Q: What surface of the target does the binder cover?

A: A largely hydrophobic patch of strands and a neighbouring helix on acyl-coenzyme A thioesterase 1-like isoform X1, from Poecilia latipinna. The structures and binding outcomes here are all in silico predictions, not measurements.

Q: The target sequence is MALDYLTCKYTMETGKIVEQDYFEMAYKFLQKHPKVLGSRIAMLGLSLGTSVILKIAVHSQIMKLRCAVCVSGSHVQPMDGFLKEILDYFSKNSGNTHFTKDNEVVWRDLLLPIPTDLSLKVDVGKLQCPLMLVVGEDDQNWCAYESAMDVSFLTLKSS

The starting binder, a 65-residue minibinder, is SKNLKRMSAEEALERVLRAILELYNVDTDGLKLWIVIIRRYKDGTLTVRVRRIIIKDGKITVEDD

Folding the sequences together gives this model.
Amino acid sequence: MALDYLTCKYTMETGKIVEQDYFEMAYKFLQKHPKVLGSRIAMLGLSLGTSVILKIAVHSQIMKLRCAVCVSGSHVQPMDGFLKEILDYFSKNSGNTHFTKDNEVVWRDLLLPIPTDLSLKVDVGKLQCPLMLVVGEDDQNWCAYESAMDVSFLTLKSS
Amino acid sequence: SKNLKRMSAEEALERVLRAILELYNVDTDGLKLWIVIIRRYKDGTLTVRVRRIIIKDGKITVEDD
Repeated sequence: MALDYLTCKYTMETGKIVEQDYFEMAYKFLQKHPKVLGSRIAMLGLSLGTSVILKIAVHSQIMKLRCAVCVSGSHVQPMDGFLKEILDYFSKNSGNTHFTKDNEVVWRDLLLPIPTDLSLKVDVGKLQCPLMLVVGEDDQNWCAYESAMDVSFLTLKSS
Repeated sequence: SKNLKRMSAEEALERVLRAILELYNVDTDGLKLWIVIIRRYKDGTLTVRVRRIIIKDGKITVEDD
């Protein structure tokens, strides 16, 4: 929640897409705070926040998270790069959406079928902290269930 | 079983999930969720636990895999 909201607000206020160093600077600030247990910093992300947290939890050498919680979202994204590359990839797939009878946009097909190409997925075998995925079976915005099951498969394959 | 010094993993999950759903302001009754927990051990081993969660009448029920 907080990361997804802050990321949106930052971009709307500055016109810039958030880079990884933004989160690393925020982490370092929290680590130094006298009321913060610096070895027990966690992240919670919803929807697009999942895409960001997965990158951080796998790739960041600065952010040593105690754990990460991701609600909805997907692991389907370019293996390399960060939020700009993620958003560019989603934009390229925008033709996969459709509308319901009530004129609501259904986004879940944007990232389906789950790719077999590992360059289009987070490298979950390199996860650096405990991760919890919370996904609805029939999420209309994200292929969250399919993604979580593929993450499980990839994790078992890499072990 | 809950001890005053330590909360079970299921109790902790329920509290986090309830807080997330309340913060997200989602109608949760009848919702079917899946929880995937991935851990990396010191020897490099990764483990996966998958649980199905059902929320009904404000109660969270965990189904074993």

How do they meet?

A: The binder's first strand pairs with target L131 to E137, its second lies against the target helix around S152, and its own helix covers target L44, V71 and V134. Each variant makes swaps in the template, the best binder so far.

Q: What does I38A/R40F do? Binder I38 rests on target L127 and L131, and R40 grazes L127.

A: It underperforms in silico, with no reliable pose. Lost hydrophobic bulk at 38 or lost charge at 40 could be responsible.

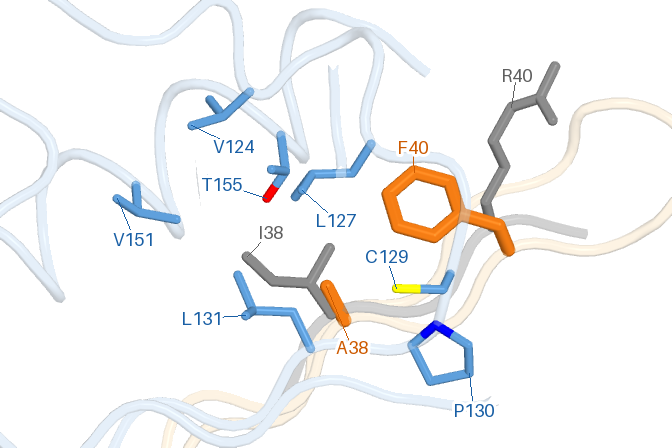
I38A/R40F near target L127 and L131, with old side chains gray, new ones orange and target residues blue. In every panel, a dashed line is a polar contact in that particular model; some don't hold up in repeat predictions, and the text doesn't count them.

Q: And K32R/I38K? Binder K32 lies against target E137, and both old residues make backbone hydrogen bonds to the target.

A: It matches the template in silico. Those bonds survive, R32 forms salt bridges with target E137 and D138, and K38 shifts to target T155. Gains and losses may cancel.

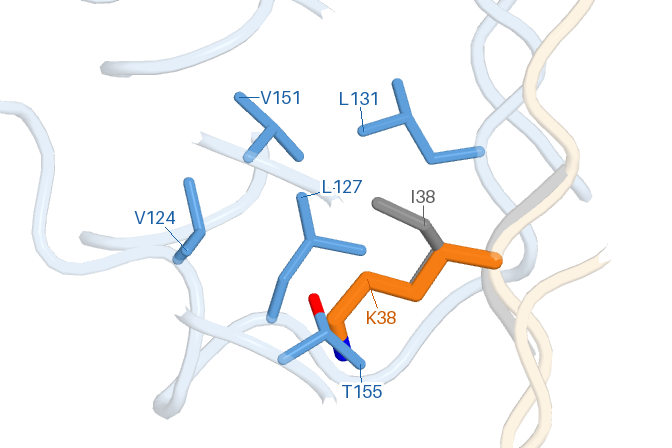
I38K near target L127, L131 and T155.

Q: What about Y24K/I38K? Besides I38, this replaces a tyrosine that touches target L46 and hydrogen-bonds to target S47.

A: This variant underperforms in silico and has no dependable pose. Since K38 is tolerated alongside R32, suspicion falls on K24, a charge facing a greasy patch.

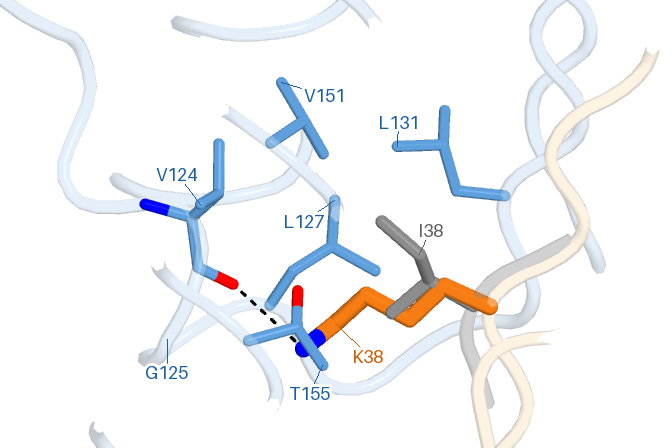
I38K beside target V124, L127 and L131.

Q: W34H/I38V shrinks both I38 and the tryptophan that meets target V135, E137 and Y145. How does it fare?

A: It outperforms the template in silico and replaces it. H34 keeps the hydrogen bonds to target V135 and E137, V38 still touches target L127, and binder L33 now meets V135. Smaller side chains may let the strands settle together, though neither swap is isolated.

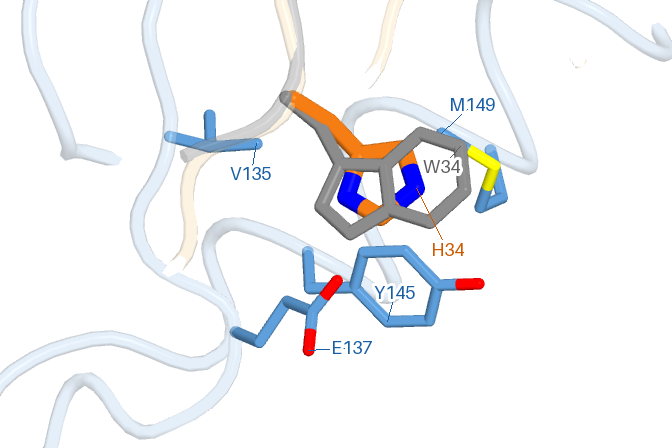
W34H among target V135, E137, Y145 and M149.

Q: And I37L/V48A? Binder I37 touches target M132, and V48 sits on target S152, T155 and L156.

A: The result is level in silico. L37 keeps M132, while A48 loses L156, perhaps offset by new contacts such as binder V50 on target M149.

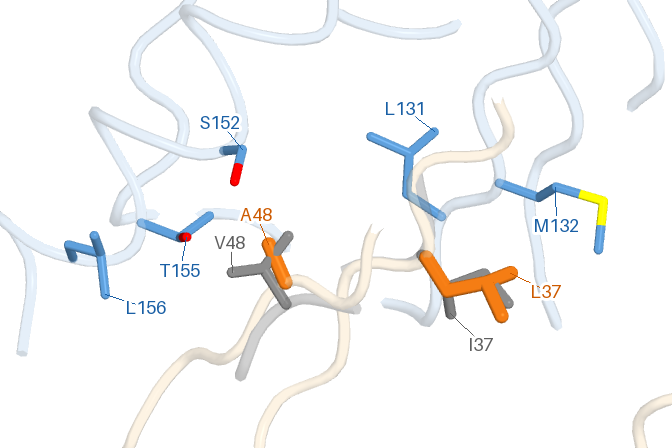
I37L/V48A near target M132, S152, T155 and L156.

Q: What of M7E/I35V? Binder M7 is in a loop without lasting target contact, and I35 covers target M132 and V134.

A: The pair outperforms in silico and becomes the template. V35 touches the same residues and E7 none steadily, so the contacts don't explain the gain.

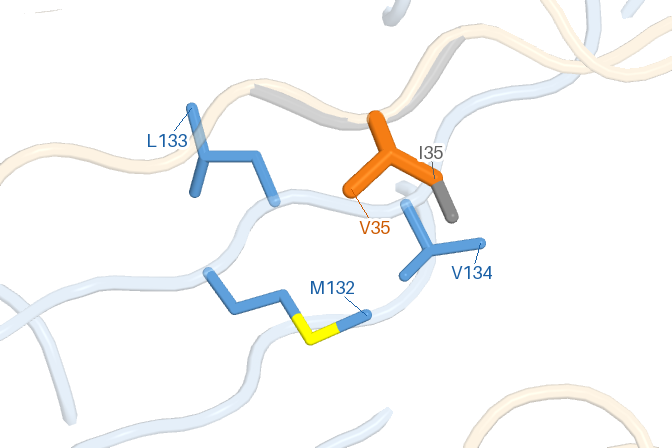
I35V beside target M132 and V134.

Q: How about L17I/I37V? Binder L17 leans on target V134, and I37 now only brushes target L131 and M132.

A: In silico, it ties. I17 keeps V134 and V37 rests on M132, so similar hydrophobic side chains seem to do similar work.

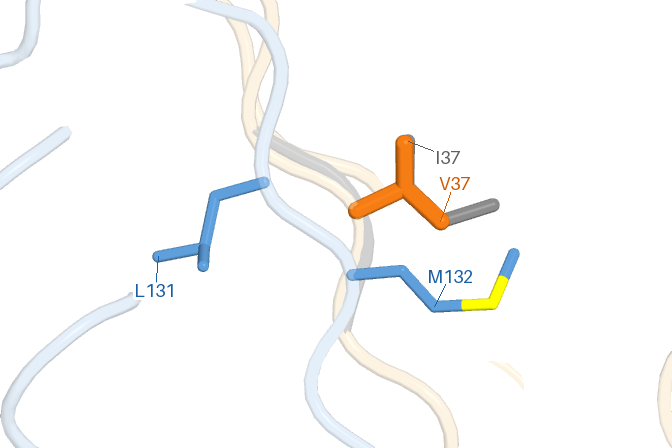
I37V beside target L131 and M132.

Q: V36L/I37F enlarges that same I37, along with V36, which contacts target L133 and A148. What happens?

A: There is little change in silico. L36 also reaches target V151, and F37 lies on target M132. There appears to be room for bulk, but no reward.

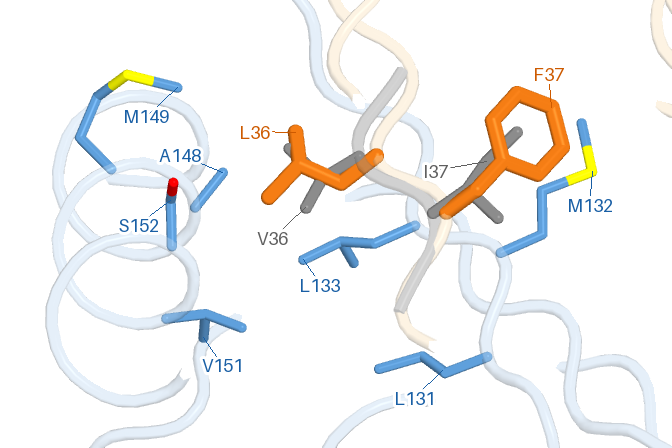
V36L/I37F near target M132, L133, A148 and V151.

Q: And Y24M/T28S? Binder Y24 touches target L46, while T28, in a loop, has no stable contact.

A: This one outperforms in silico and is carried forward. M24 settles on target V71, and S28 stays clear. A flexible, nonpolar side chain may suit that patch better than one bearing a hydroxyl.

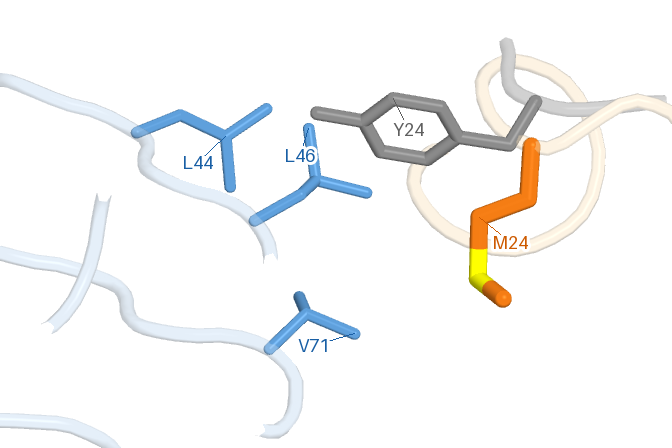
Y24M near target L44, L46 and V71.

Q: What does L13V/V48A do? Binder L13 skims target M132, and V48 still lies on the target helix.

A: It underperforms in silico. V13 still skims M132, A48 loses target L156, and binder H34 loses target M149. Because A48 is tolerated with L37, V13 is the likelier cause, perhaps because valine favors helices less than leucine does.

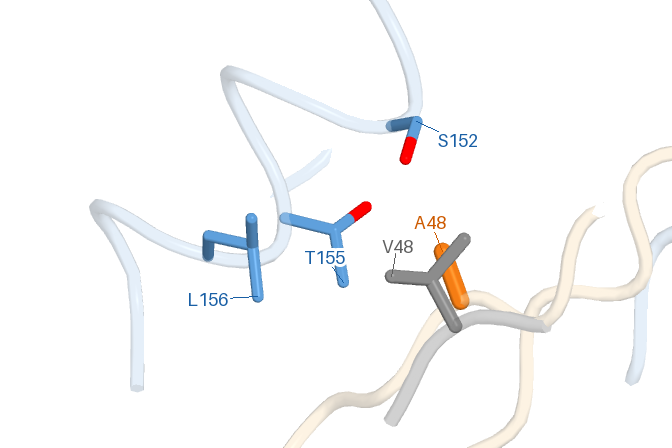
V48A against target S152, T155 and L156.

Q: And L23N/K32L? Binder L23 brushes target L44, and K32 pairs with target E137.

A: It underperforms in silico by a wide margin. N23 has no steady contact, L32 loses the backbone bond, and binder R52's salt bridge to E137 disappears. This end of the strand pairing probably loosens, though either swap may contribute.

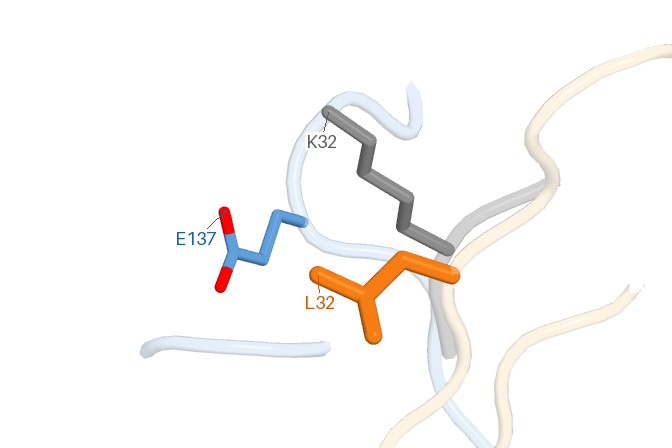
K32L beside target E137.

Q: How does H34Y/V50T fare? Binder H34 hydrogen-bonds to target E137 and touches target Y145 and M149, while V50 grazes M149 and target S152.

A: In silico, it underperforms. T50 remains marginal, Y34 loses that hydrogen bond and M149, and binder R52's salt bridge goes too. Tyrosine may place its hydrogen-bond donor poorly for E137, which both histidine and tryptophan reach.

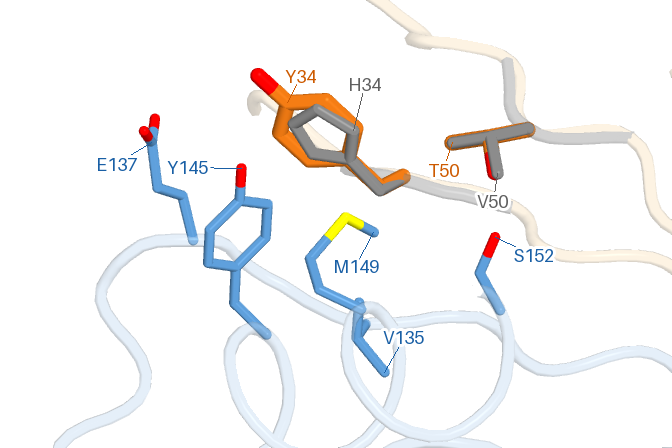
H34Y/V50T near target E137, Y145, M149 and S152.

Q: What about L17W/V50Q, replacing the leucine on target V134 and the valine near target M149?

A: The variant underperforms heavily in silico. W17 moves to target M132, and Q50 touches M149 while binder H34 loses it. Either larger side chain could be crowding the interface.

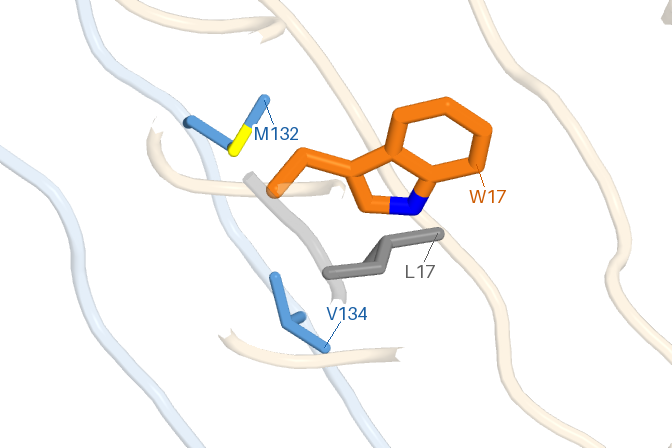
L17W near target M132 and V134.

Q: And M24F/D64P? Binder M24 rests on target V71, and D64, near the chain's end, makes no lasting contact.

A: It outperforms in silico, giving a new template. F24 spreads across target L44, G45, L46 and V71, although binder I20 eases off V71. The nonpolar ring plausibly fills this patch, but an indirect effect of P64, still clear of the target, remains possible.

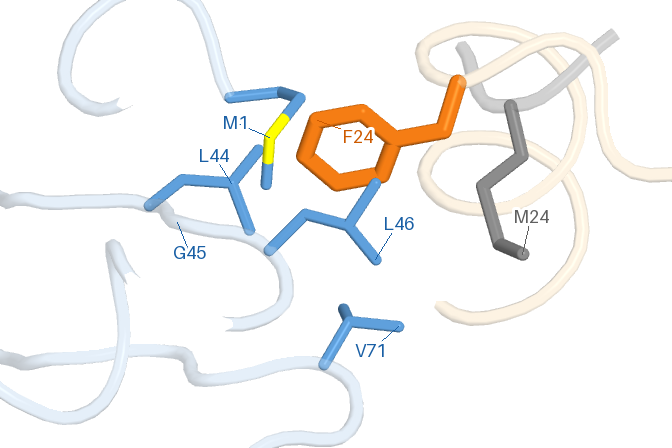
M24F against target L44, G45, L46 and V71.

Q: What comes of E10D/I37V? Binder E10 has no steady contact, and I37 skims target L131 and M132.

A: It draws level in silico. D10 stays clear and V37 meets M132, again suggesting that position 37 is permissive.

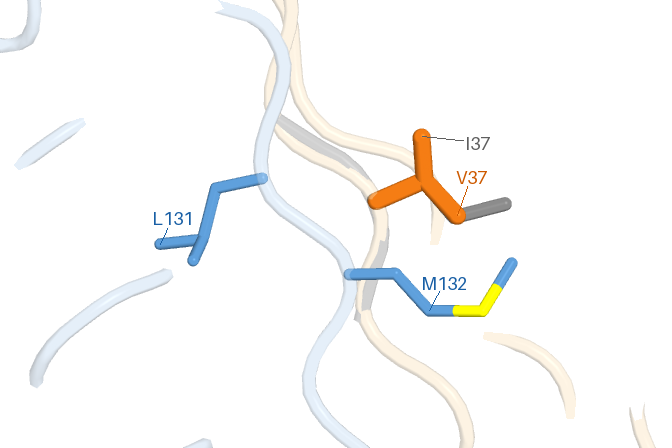
I37V next to target L131 and M132.

Q: And L13V/D65V? Binder L13 just reaches target M132, and the terminal D65 has no regular partner.

A: This pair underperforms in silico. Neither valine holds a contact, and binder F24 loses target V71. As in the earlier V13 variant, the binder's helix may be disturbed.

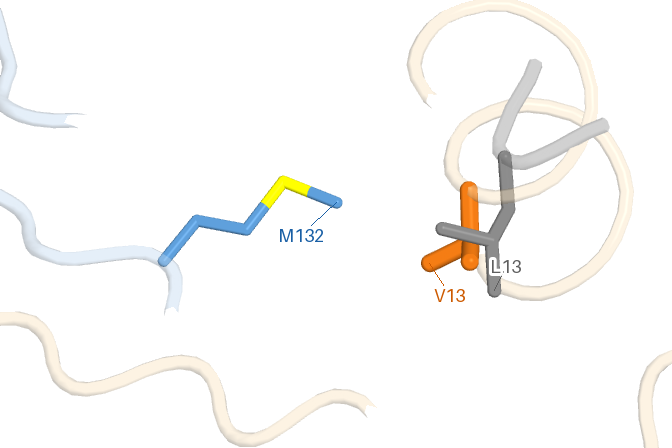
L13V near target M132.

Q: What about V48T/R52Y? Binder V48 sits on target S152, T155 and L156, and R52 forms the salt bridge to target E137.

A: In silico it underperforms the template. T48 hydrogen-bonds to T155 but loses L156, and Y52 hardly reaches E137. The missing charge pair is a plausible cause, since A48 can lose L156 without penalty.

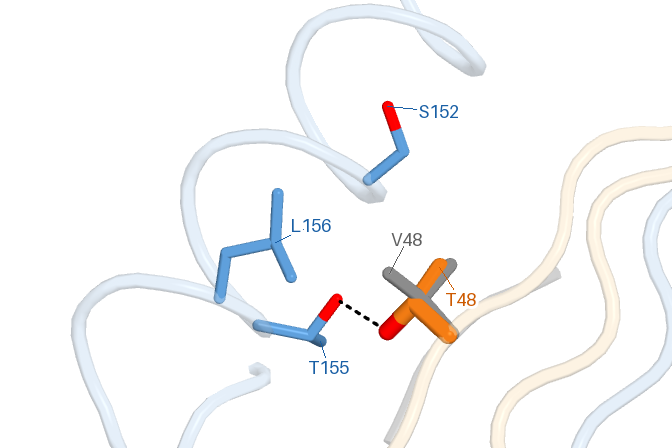
V48T against target S152, T155 and L156.

Q: And I20L/V48A, which pairs that V48 with an isoleucine lightly touching target V69, V71, M132 and V134?

A: It performs comparably in silico. L20 settles on target L44 and V69, but binder L23 loses L44 and A48 loses target L156. The packing seems merely redistributed.

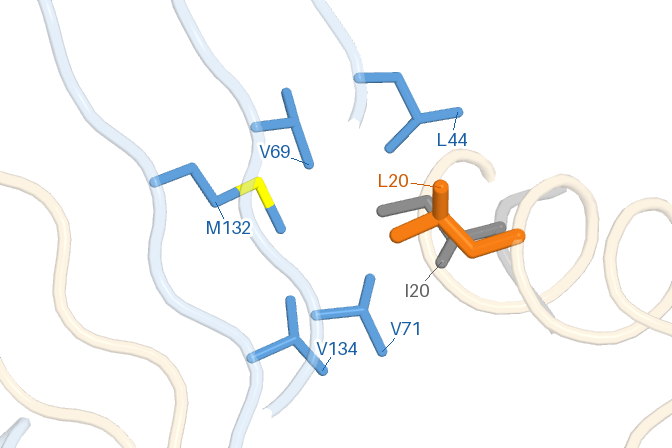
I20L among target L44, V69, V71, M132 and V134.

Q: How about L33Y/V50M? Binder L33 contacts target V135, and V50 grazes target M149 and S152.

A: It underperforms sharply in silico. Y33 adds target G136 and M50 meets M149, but binder L23 loses target L44 and V36 loses target A148. The extra bulk may pry the surfaces apart.

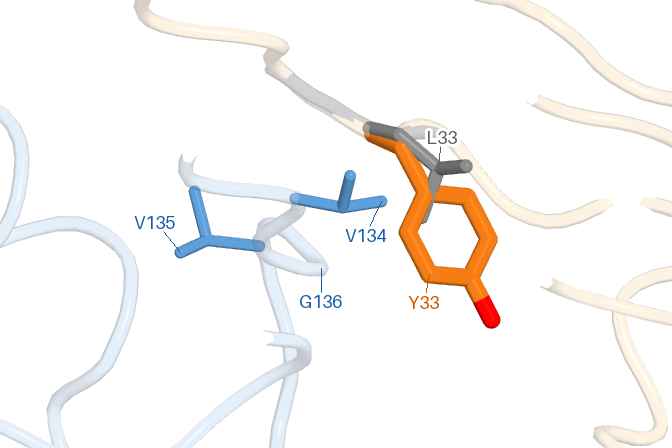
L33Y beside target V134, V135 and G136.

Q: Which design is best overall?

A: The template carrying M7E/Y24F/T28S/W34H/I35V/I38V/D64P, which far outperforms the start in silico and has a confidently predicted interface.

Its sequence is SKNLKRESAEEALERVLRAILELFNVDSDGLKLHVVIVRRYKDGTLTVRVRRIIIKDGKITVEPD

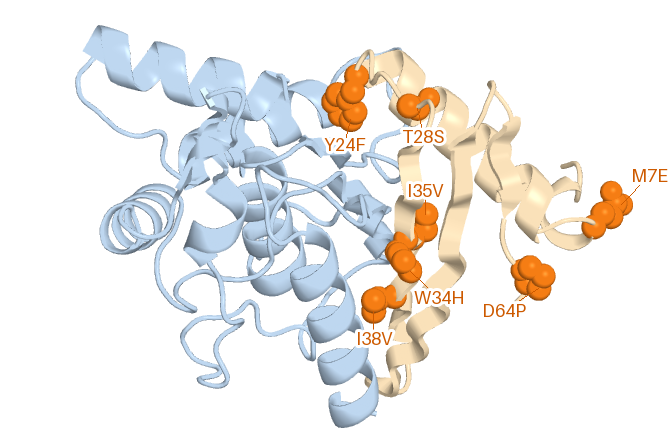
The whole final complex, with the target pale blue, the binder pale orange and side chains that differ from the start as orange spheres.

Q: What does this target want from a binder?

A: The predictions favor a strand whose positions 32, 34, 36 and 38 pair with the backbone of target E137, V135, L133 and L131. Compact side chains suit it: histidine at 34 and valine at 35, 36 and 38. Target E137 appears to want positive neighbours at binder 32 and 52, plus a hydrogen bond from 34.

On the binder's helix, they favor phenylalanine at 24 over target L44, L46 and V71, leucine at 13 and 23, and leucine or isoleucine at 17 and 20. Binder L46 and V48 cover the target helix, though 48 can accept alanine, and 37 accepts varied hydrophobic residues.

They disfavor lysine at 24, valine at 13, bulky rings at 17 or 33, replacing V50, and removing the positive charges near target E137. Because swaps come in pairs, each single-position preference remains an inference.